Tuning a nanobody against carbon monoxide dehydrogenase

The target is a protein from Alphaproteobacteria listed as carbon monoxide dehydrogenase, possibly just one domain of it. Its site combines a helical face with neighboring strands and loops, offering a small hydrophobic patch among many charged side chains.

Target sequence: MQIEQSFTVNAPRSRVWTLIRDPEQMITCVPGCESIEETGPDTYKAAVVVSVGPIKARFSMTIKVIEETIMEYVRTESKGEEGSRASVVQAISDMRLTDTPEGGTEIHYSSTVEISGRLGRYGSGMMKKIATKLAAKFEDSFRAMAEKQEEVC

Starting nanobody: QVQLVESGGGLVQAGDSLRLSCAASGLTSGISDMGWFRQAPGREREFVASIRRNGNPSYGTDSVKGRFAISRDNAKNTMYLQMNSLKPEDTAVYYCAALARDSSGRLDIYWGQGTQVTVSS

Computed backbone of the complex, before any changes:
């Protein structure tokens, strides 16, 4: 299934980029994320619990940055497994940052997601609806974090 | 704290080569990503090339990719940009940037002060 969204935040592109690249900040914005840790250069492991509608699943996720242009673009390859491989999720995701005329950042997100096993039986329509809801939650949390003004002493 | 210093700019003729260097100091930990940006007069700052800690490069345009090569020496915390077959349109101030942690442990982007590259026809 394909997911494509755009949203804006009122923060400079450099700040948006530093937040996206920091797992300690991203853990607070990703719905259901219990942990994110860097396991190697540009490689991360995360535990994510999804509880939306009829869907309740705990995933062990591996995320690898496969292409990156500082402050402009990142591409990741992700694989998630539920329990004893009851469900498998694979994704190739792109995120691109551009400036807005007001000094903010527009974030373009695109993802190709394949789901198999138990959750794959819900079909792509239900899964896309759930992914869209989780993306909206991420967008709200990320905007709130990115638009906080840092204190200057 | 973290400081980036560019060097290697100058005035050259079209077709010449230059090698830019960016040395980082004041680090509390290693640098994650480094990159080069450039800004010509009256234009927005644009991405030129970047390099990840593992050495994988990325380039802005196909014409830059074929003429410029980025590399880094992690032991020296130094990044290089080899610019070959220079053209007048490459004239700009070249800035290095690095993603590194500040003293509080937060990631931030640091910039050098820039080095002028001028290519005359």
């Amino acid at each position: 299934m394909q997911i494509e969204q755009s949203f804006t935040v009122n923060a400079p592109r450099s700040r948006v980029w530093t937040l996206i690249r920091d797992p300690e900040q991203m853990i607070t914005c990703v719905p259901g994320c219990e942990s994110i840790e860097e396991t190697g250069p540009d490689t991360y492991k995360a535990a994510v619990v999804v509880s939306v509608g009829p869907i309740k699943a705990r995933f062990s996720m591996t995320i690898k940055v496969i292409e990156e242009t500082i402050m402009e673009y990142v591409r990741t390859e992700s694989k998630g497994e539920e329990g004893s491989r009851a469900s498998v999720v694979q994704a190739i995701s792109d995120m691109r940052l551009t400036d807005t005329p007001e000094g903010g950042t527009e974030i373009h997100y695109s993802s190709t997601v394949e789901i198999s096993g138990r959750l794959g039986r819900y079909g792509s329509g239900m899964m896309k609806k759930i992914a869209t809801k989780l993306a909206a939650k991420f967008e709200d949390s990320f905007r709130a974090m990115a638009e906080k003004q840092e204190e200057v002493c | 704290q973290v400081q980036l210093v560019e060097s290697g700019g100058g005035l050259v003729q079209a077709g010449d080569s230059l090698r830019l260097s960016c040395a980082a100091s004041g680090l509390t930990s290693g640098i994650s990503d480094m990159g080069w940006f450039r800004q010509a007069p009256g234009r927005e700052r644009e991405f030129v090339a970047s390099i990840r800690r593992n050495g994988n490069p990325s380039y802005g345009t196909d014409s830059v990719k074929g003429r410029f090569a980025i590399s880094r020496d992690n032991a020296k915390n130094t990044m290089y940009l080899q610019m070959n077959s220079l053209k007048p349109e490459d004239t700009a101030v070249y800035y290095c940037a690095a993603l590194a942690r500040d003293s509080s442990g937060r990631l931030d982007i640091y910039w050098g002060q820039g080095t002028q590259v001028t290519v005359s026809s």

Numbering runs sequentially along each chain, with no antibody scheme, and residues belong to the nanobody unless marked as the target's. All structures and outcomes here came from a prediction model's assessment of the interface, not from an experiment.

Round 1 changed Leu99 to Trp and Asp108 to Ser in CDR3, and predicted binding was essentially unchanged. Leu99 had rested on target Arg21, whereas the larger Trp reached target Trp17, Thr18, Ile70 and Met71 and hydrogen bonded to that threonine. Position 108 only grazed the target either way. The nanobody shifted, losing framework packing and Ser32's hydrogen bond to target Arg21, which may have offset the gains. The starting design stayed.

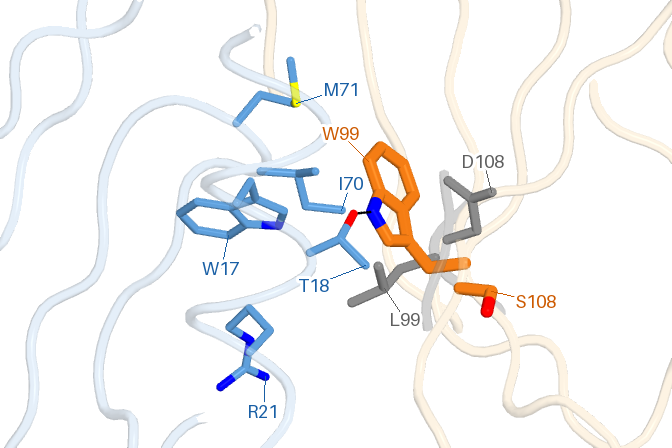
Leu99 to Trp and Asp108 to Ser near target Trp17, Arg21 and Ile70, with old side chains gray, new ones orange and target residues blue. Only one of the repeated predictions is pictured each time, with dashes for its possible hydrogen bonds; the discussion ignores those that don't recur across predictions.

Round 2 tried Asp33 to His in CDR1 with Ile109 to Tyr in CDR3, and scored far below the start. Asp33 had formed a salt bridge with target Arg21, while Ile109 lay against target Ser14, Trp17, Thr18 and Met71. The variant could not be placed reliably, so lost charge pairing and crowding by Tyr are only possible explanations.

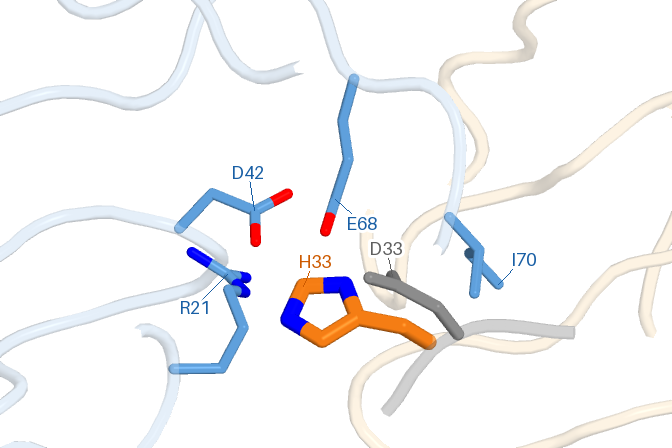
Asp33 to His near target Arg21, Glu68 and Ile70.

Round 3 paired Asp33 to His with Leu99 to Tyr, which was predicted to impair binding severely. Both original side chains had touched target Arg21, so its surroundings may have been disrupted, though the model found no dependable arrangement.

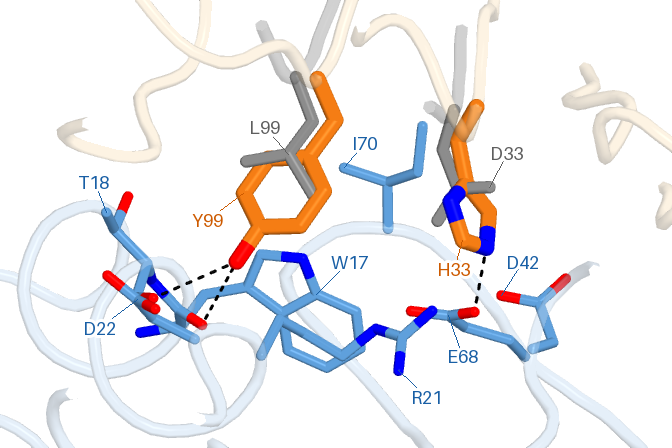
Asp33 to His and Leu99 to Tyr around target Arg21, Glu68 and Ile70.

Round 4 introduced Ser32 to Tyr in CDR1 and Ala97 to Tyr in CDR3. Predicted binding was stronger. Ala97 had made no consistent contact, but Tyr97 reached target Ile70, a good hydrophobic partner for an aromatic ring. Position 32 exchanged its hydrogen bond to target Arg21 for a light touch on target Glu38, which also gained a salt bridge from Arg53. Some framework packing was lost. Neither mutation was tested alone, and together they became the best design so far.

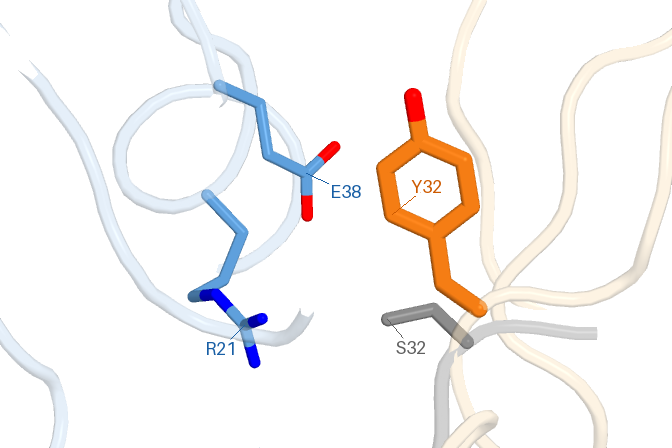
Ser32 to Tyr with target Arg21 and Glu38.

In round 5, Arg52 to Met in CDR2 and Leu107 to Ile in CDR3 were predicted to boost binding greatly. Arg52 had formed salt bridges with target Asp42 and Glu68. Met gave those up but lay along target Asp42, Val65, Ile66, Glu67 and Glu68. A flexible nonpolar chain can cover the carbon-rich parts of even acidic residues, which may matter more here than exposed charge pairs. Position 107 moved from target Arg21 to Thr18 while keeping target Asp22, and Ser58 gained a hydrogen bond to the backbone of target Glu68. Both mutations were carried forward into the new best design so far.

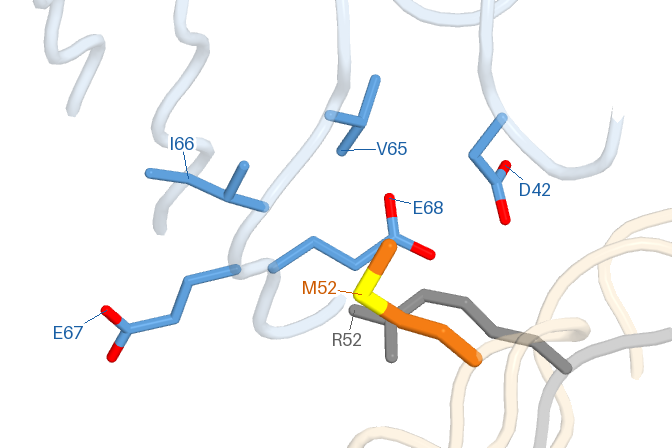
Arg52 to Met beside target Asp42 and Val65 through Glu68.

Round 6 changed Asp33 to Ile and, in CDR3, Ala100 to Gly, and scored far below the best design so far. Ile still packed against target Glu68 and removed a like-charge pairing with it, while position 100 made no lasting contact before or after. The contacts did not explain the drop, though Gly may have loosened the loop.

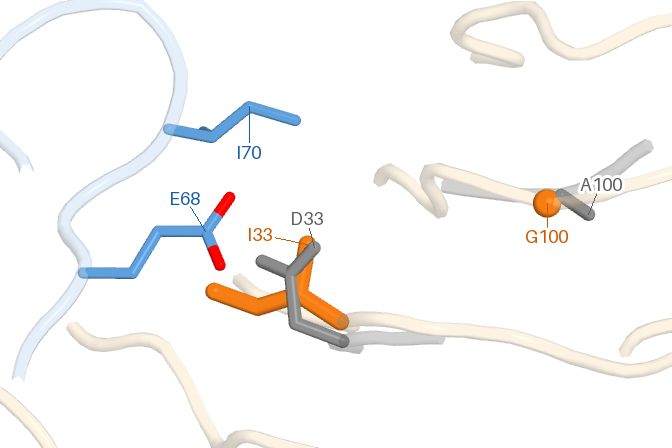
Asp33 to Ile and Ala100 to Gly with target Glu68 and Ile70.

Round 7, Asp33 to Tyr with Ile109 to Leu, was computed to be highly unfavorable. Ile109 had fitted against target Ser14, Thr18, Ile70 and Met71. Leu branches differently, and Tyr needs more room beside target Glu68 than Asp, but no trustworthy complex emerged to show which mattered.

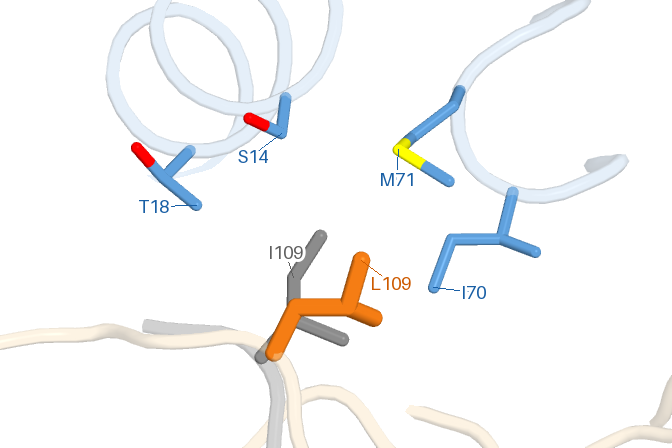
Ile109 to Leu near target Ser14, Thr18, Ile70 and Met71.

Round 8 made Arg53 to Asn in CDR2 and Tyr97 to Asn, and predicted binding was much weaker. The placement became uncertain. Short, neutral Asn presumably could replace neither the salt bridge to target Glu38 nor the ring against target Ile70.

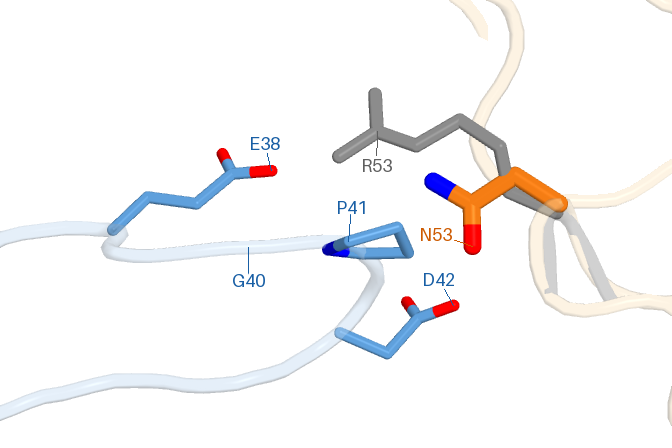
Arg53 to Asn, overlaid on the earlier design's pose, near target Glu38 and Asp42.

Met52 to Ser and Leu99 to Ala, in round 9, were predicted to diminish binding sharply. Both shortened side chains that had covered the target, along its strand and at its Arg21 respectively. Lost packing is a plausible cause, although the variant never docked convincingly.

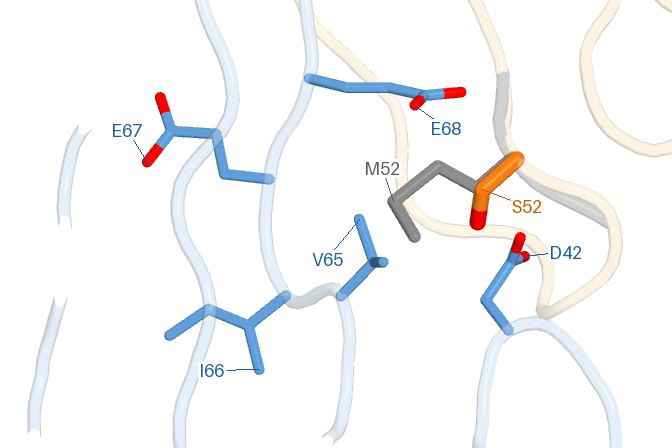
Met52 to Ser, overlaid on the earlier design's pose, beside target Asp42 and Val65 through Glu68.

Round 10 combined Leu99 to Tyr with Arg106 to Leu in CDR3 and scored far below the best design so far. Leu99 had packed on target Arg21, while Arg106 only brushed target Asp22 and Gln25. No reliable complex was found. Bulk alone seemed an unlikely cause, since Trp99 had been tolerated in the starting background.

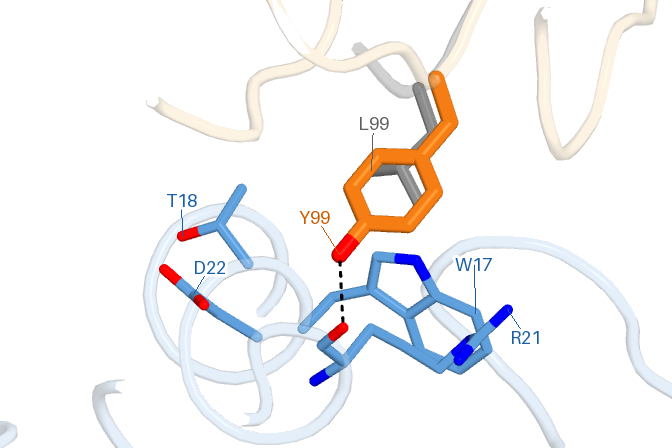
Leu99 to Tyr near target Trp17, Arg21 and Asp22.

In round 11, Asp33 to Trp and Leu99 to Pro were predicted to impair binding heavily. Trp may have crowded target Glu68, and Pro may have bent CDR3 away from target Arg21, but the geometry was too uncertain to tell.

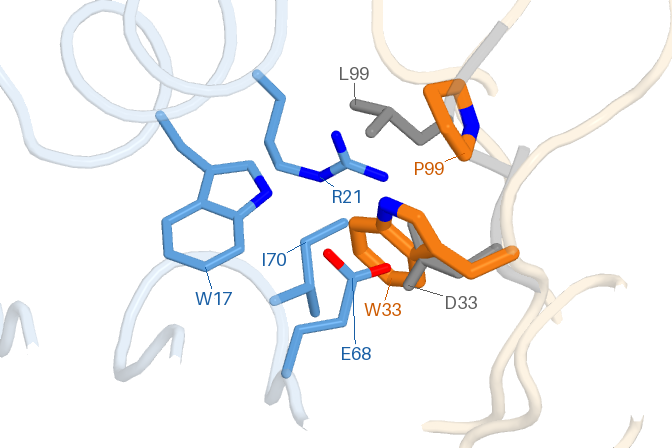
Asp33 to Trp and Leu99 to Pro, overlaid on the earlier design's pose, near target Arg21 and Glu68.

Round 12 tested Tyr97 to Gln with Arg101 to Gly in CDR3. Predicted binding was far weaker, with no settled placement. The mutations removed the ring on target Ile70 and the charge paired with target Asp22, and either loss could have been responsible.

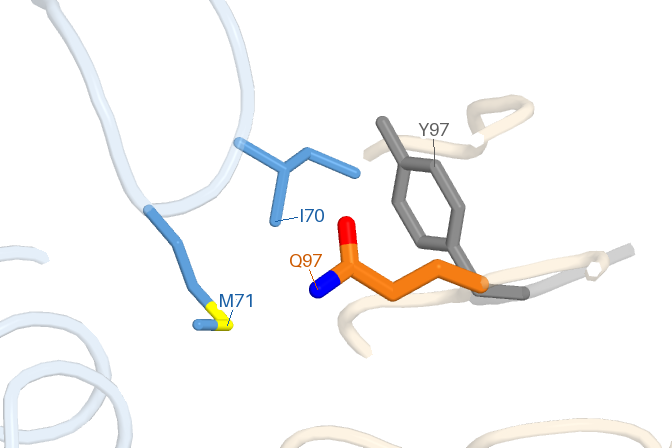
Tyr97 to Gln near target Ile70 and Met71.

Round 13 changed Arg101 to Lys and Arg106 to Lys, and was computed to be unfavorable. Although charge was conserved, neither Lys held a steady contact. The salt bridge to target Asp22 disappeared, as did Ile107's packing on target Thr18. Arginine's longer reach and broad hydrogen-bonding tip may suit this spot better.

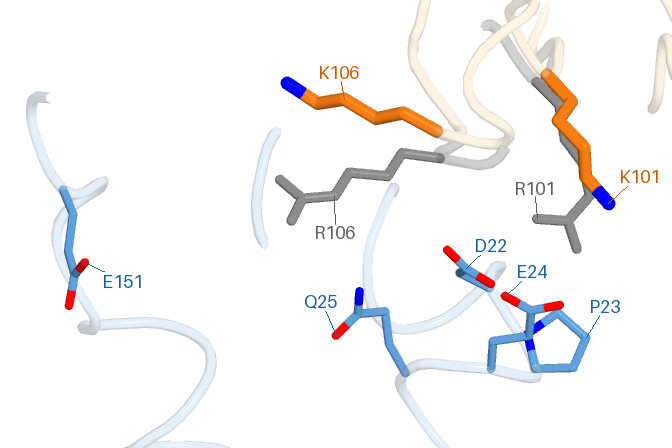
Arg101 to Lys and Arg106 to Lys near target Asp22, Glu24 and Gln25.

Round 14 took Ser50 to Asn and Arg53 to Lys, both in CDR2, and scored below the best design so far. Ser50 had hardly reached target Glu68, whereas Asn hydrogen bonded to its backbone. Lys kept the salt bridge to target Glu38 and added contacts with target Pro41 and Asp42. Asp33 regained target Arg21 but also approached the like-charged target Asp42. That repulsion may have contributed, yet the contacts mostly looked like gains and left the result unexplained.

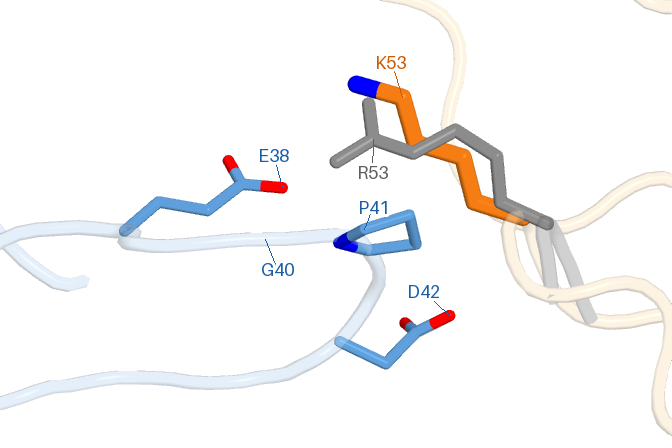
Arg53 to Lys near target Glu38, Pro41 and Asp42.

With Ser50 to His and Met52 to Arg in round 15, predicted binding was much weaker. His packed on target Glu68, and Arg restored the salt bridge to target Asp42 and hydrogen bonded to the backbone of target Val65. However, position 52 no longer covered target Ile66 through Glu68, and Ser58 lost its hydrogen bond to the target backbone. This mirrored round 5 and suggested a preference for Met, though His50 could share the blame.

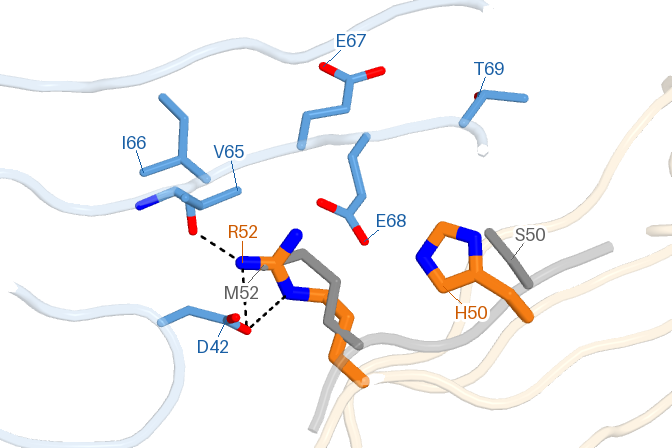
Met52 to Arg and Ser50 to His beside target Asp42, Val65 and Glu68.

Round 16, Ser58 to Asp in CDR2 with Gly105 to Asn in CDR3, was predicted to diminish binding greatly. Ser58 had hydrogen bonded to the backbone of target Glu68, and Gly105 had skimmed target Asp22. The model could not position the variant with confidence, but a carboxylate would plausibly be repelled by that acidic strand.

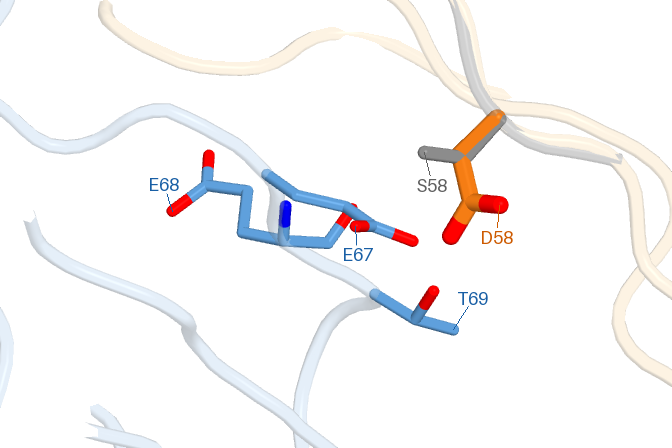
Ser58 to Asp, overlaid on the earlier design's pose, near target Glu67, Glu68 and Thr69.

Round 17 made Arg53 to Asp and Leu99 to Ile, and was computed to be strongly unfavorable. Asp reversed the charge that had paired with target Glu38, and Ile altered the shape that had met target Arg21. Repulsion is the simpler guess, with no dependable structure to confirm it.

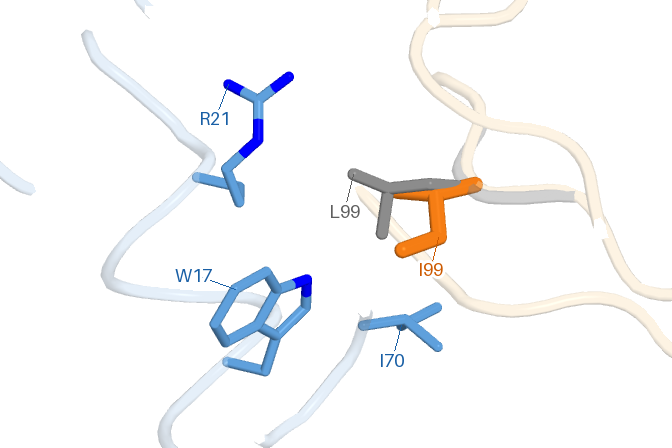
Leu99 to Ile, overlaid on the earlier design's pose, near target Trp17, Arg21 and Ile70.

The overall best was the round 5 design, carrying Ser32 to Tyr, Arg52 to Met, Ala97 to Tyr and Leu107 to Ile. It scored far above the start, with a confidently modelled interface.

Final nanobody: QVQLVESGGGLVQAGDSLRLSCAASGLTSGIYDMGWFRQAPGREREFVASIMRNGNPSYGTDSVKGRFAISRDNAKNTMYLQMNSLKPEDTAVYYCYALARDSSGRIDIYWGQGTQVTVSS

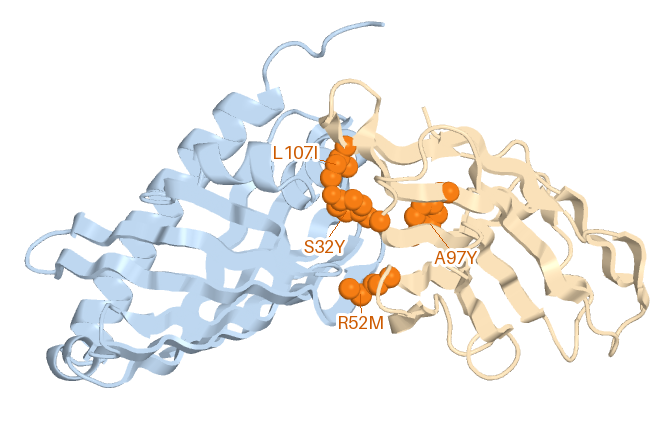
The whole final complex, with the target pale blue, the nanobody pale orange and side chains that differ from the start as orange spheres.

For this target, the predictions favored nonpolar packing flanked by charge pairs. Tyr97, Ile109 and framework Phe37 gathered on target Ile70, with Phe47 on target Thr69, Leu99 on target Arg21 and Ile107 on target Thr18 and Asp22. Along the target strand, they favored flexible, hydrophobic Met52, with Asn56 and Ser58 hydrogen bonding to the target backbone. At the edges, Arg53 and Tyr32 met target Glu38, and Arg101 met target Asp22.

The predictions argued against shrinking 52 or 97 to smaller polar residues, putting acids at 53 or 58, and assuming Lys can stand in for Arg. Every variant that replaced Asp33 also scored far lower, despite its acidic neighbor. Since mutations always came in pairs, these single-position preferences remain inferences.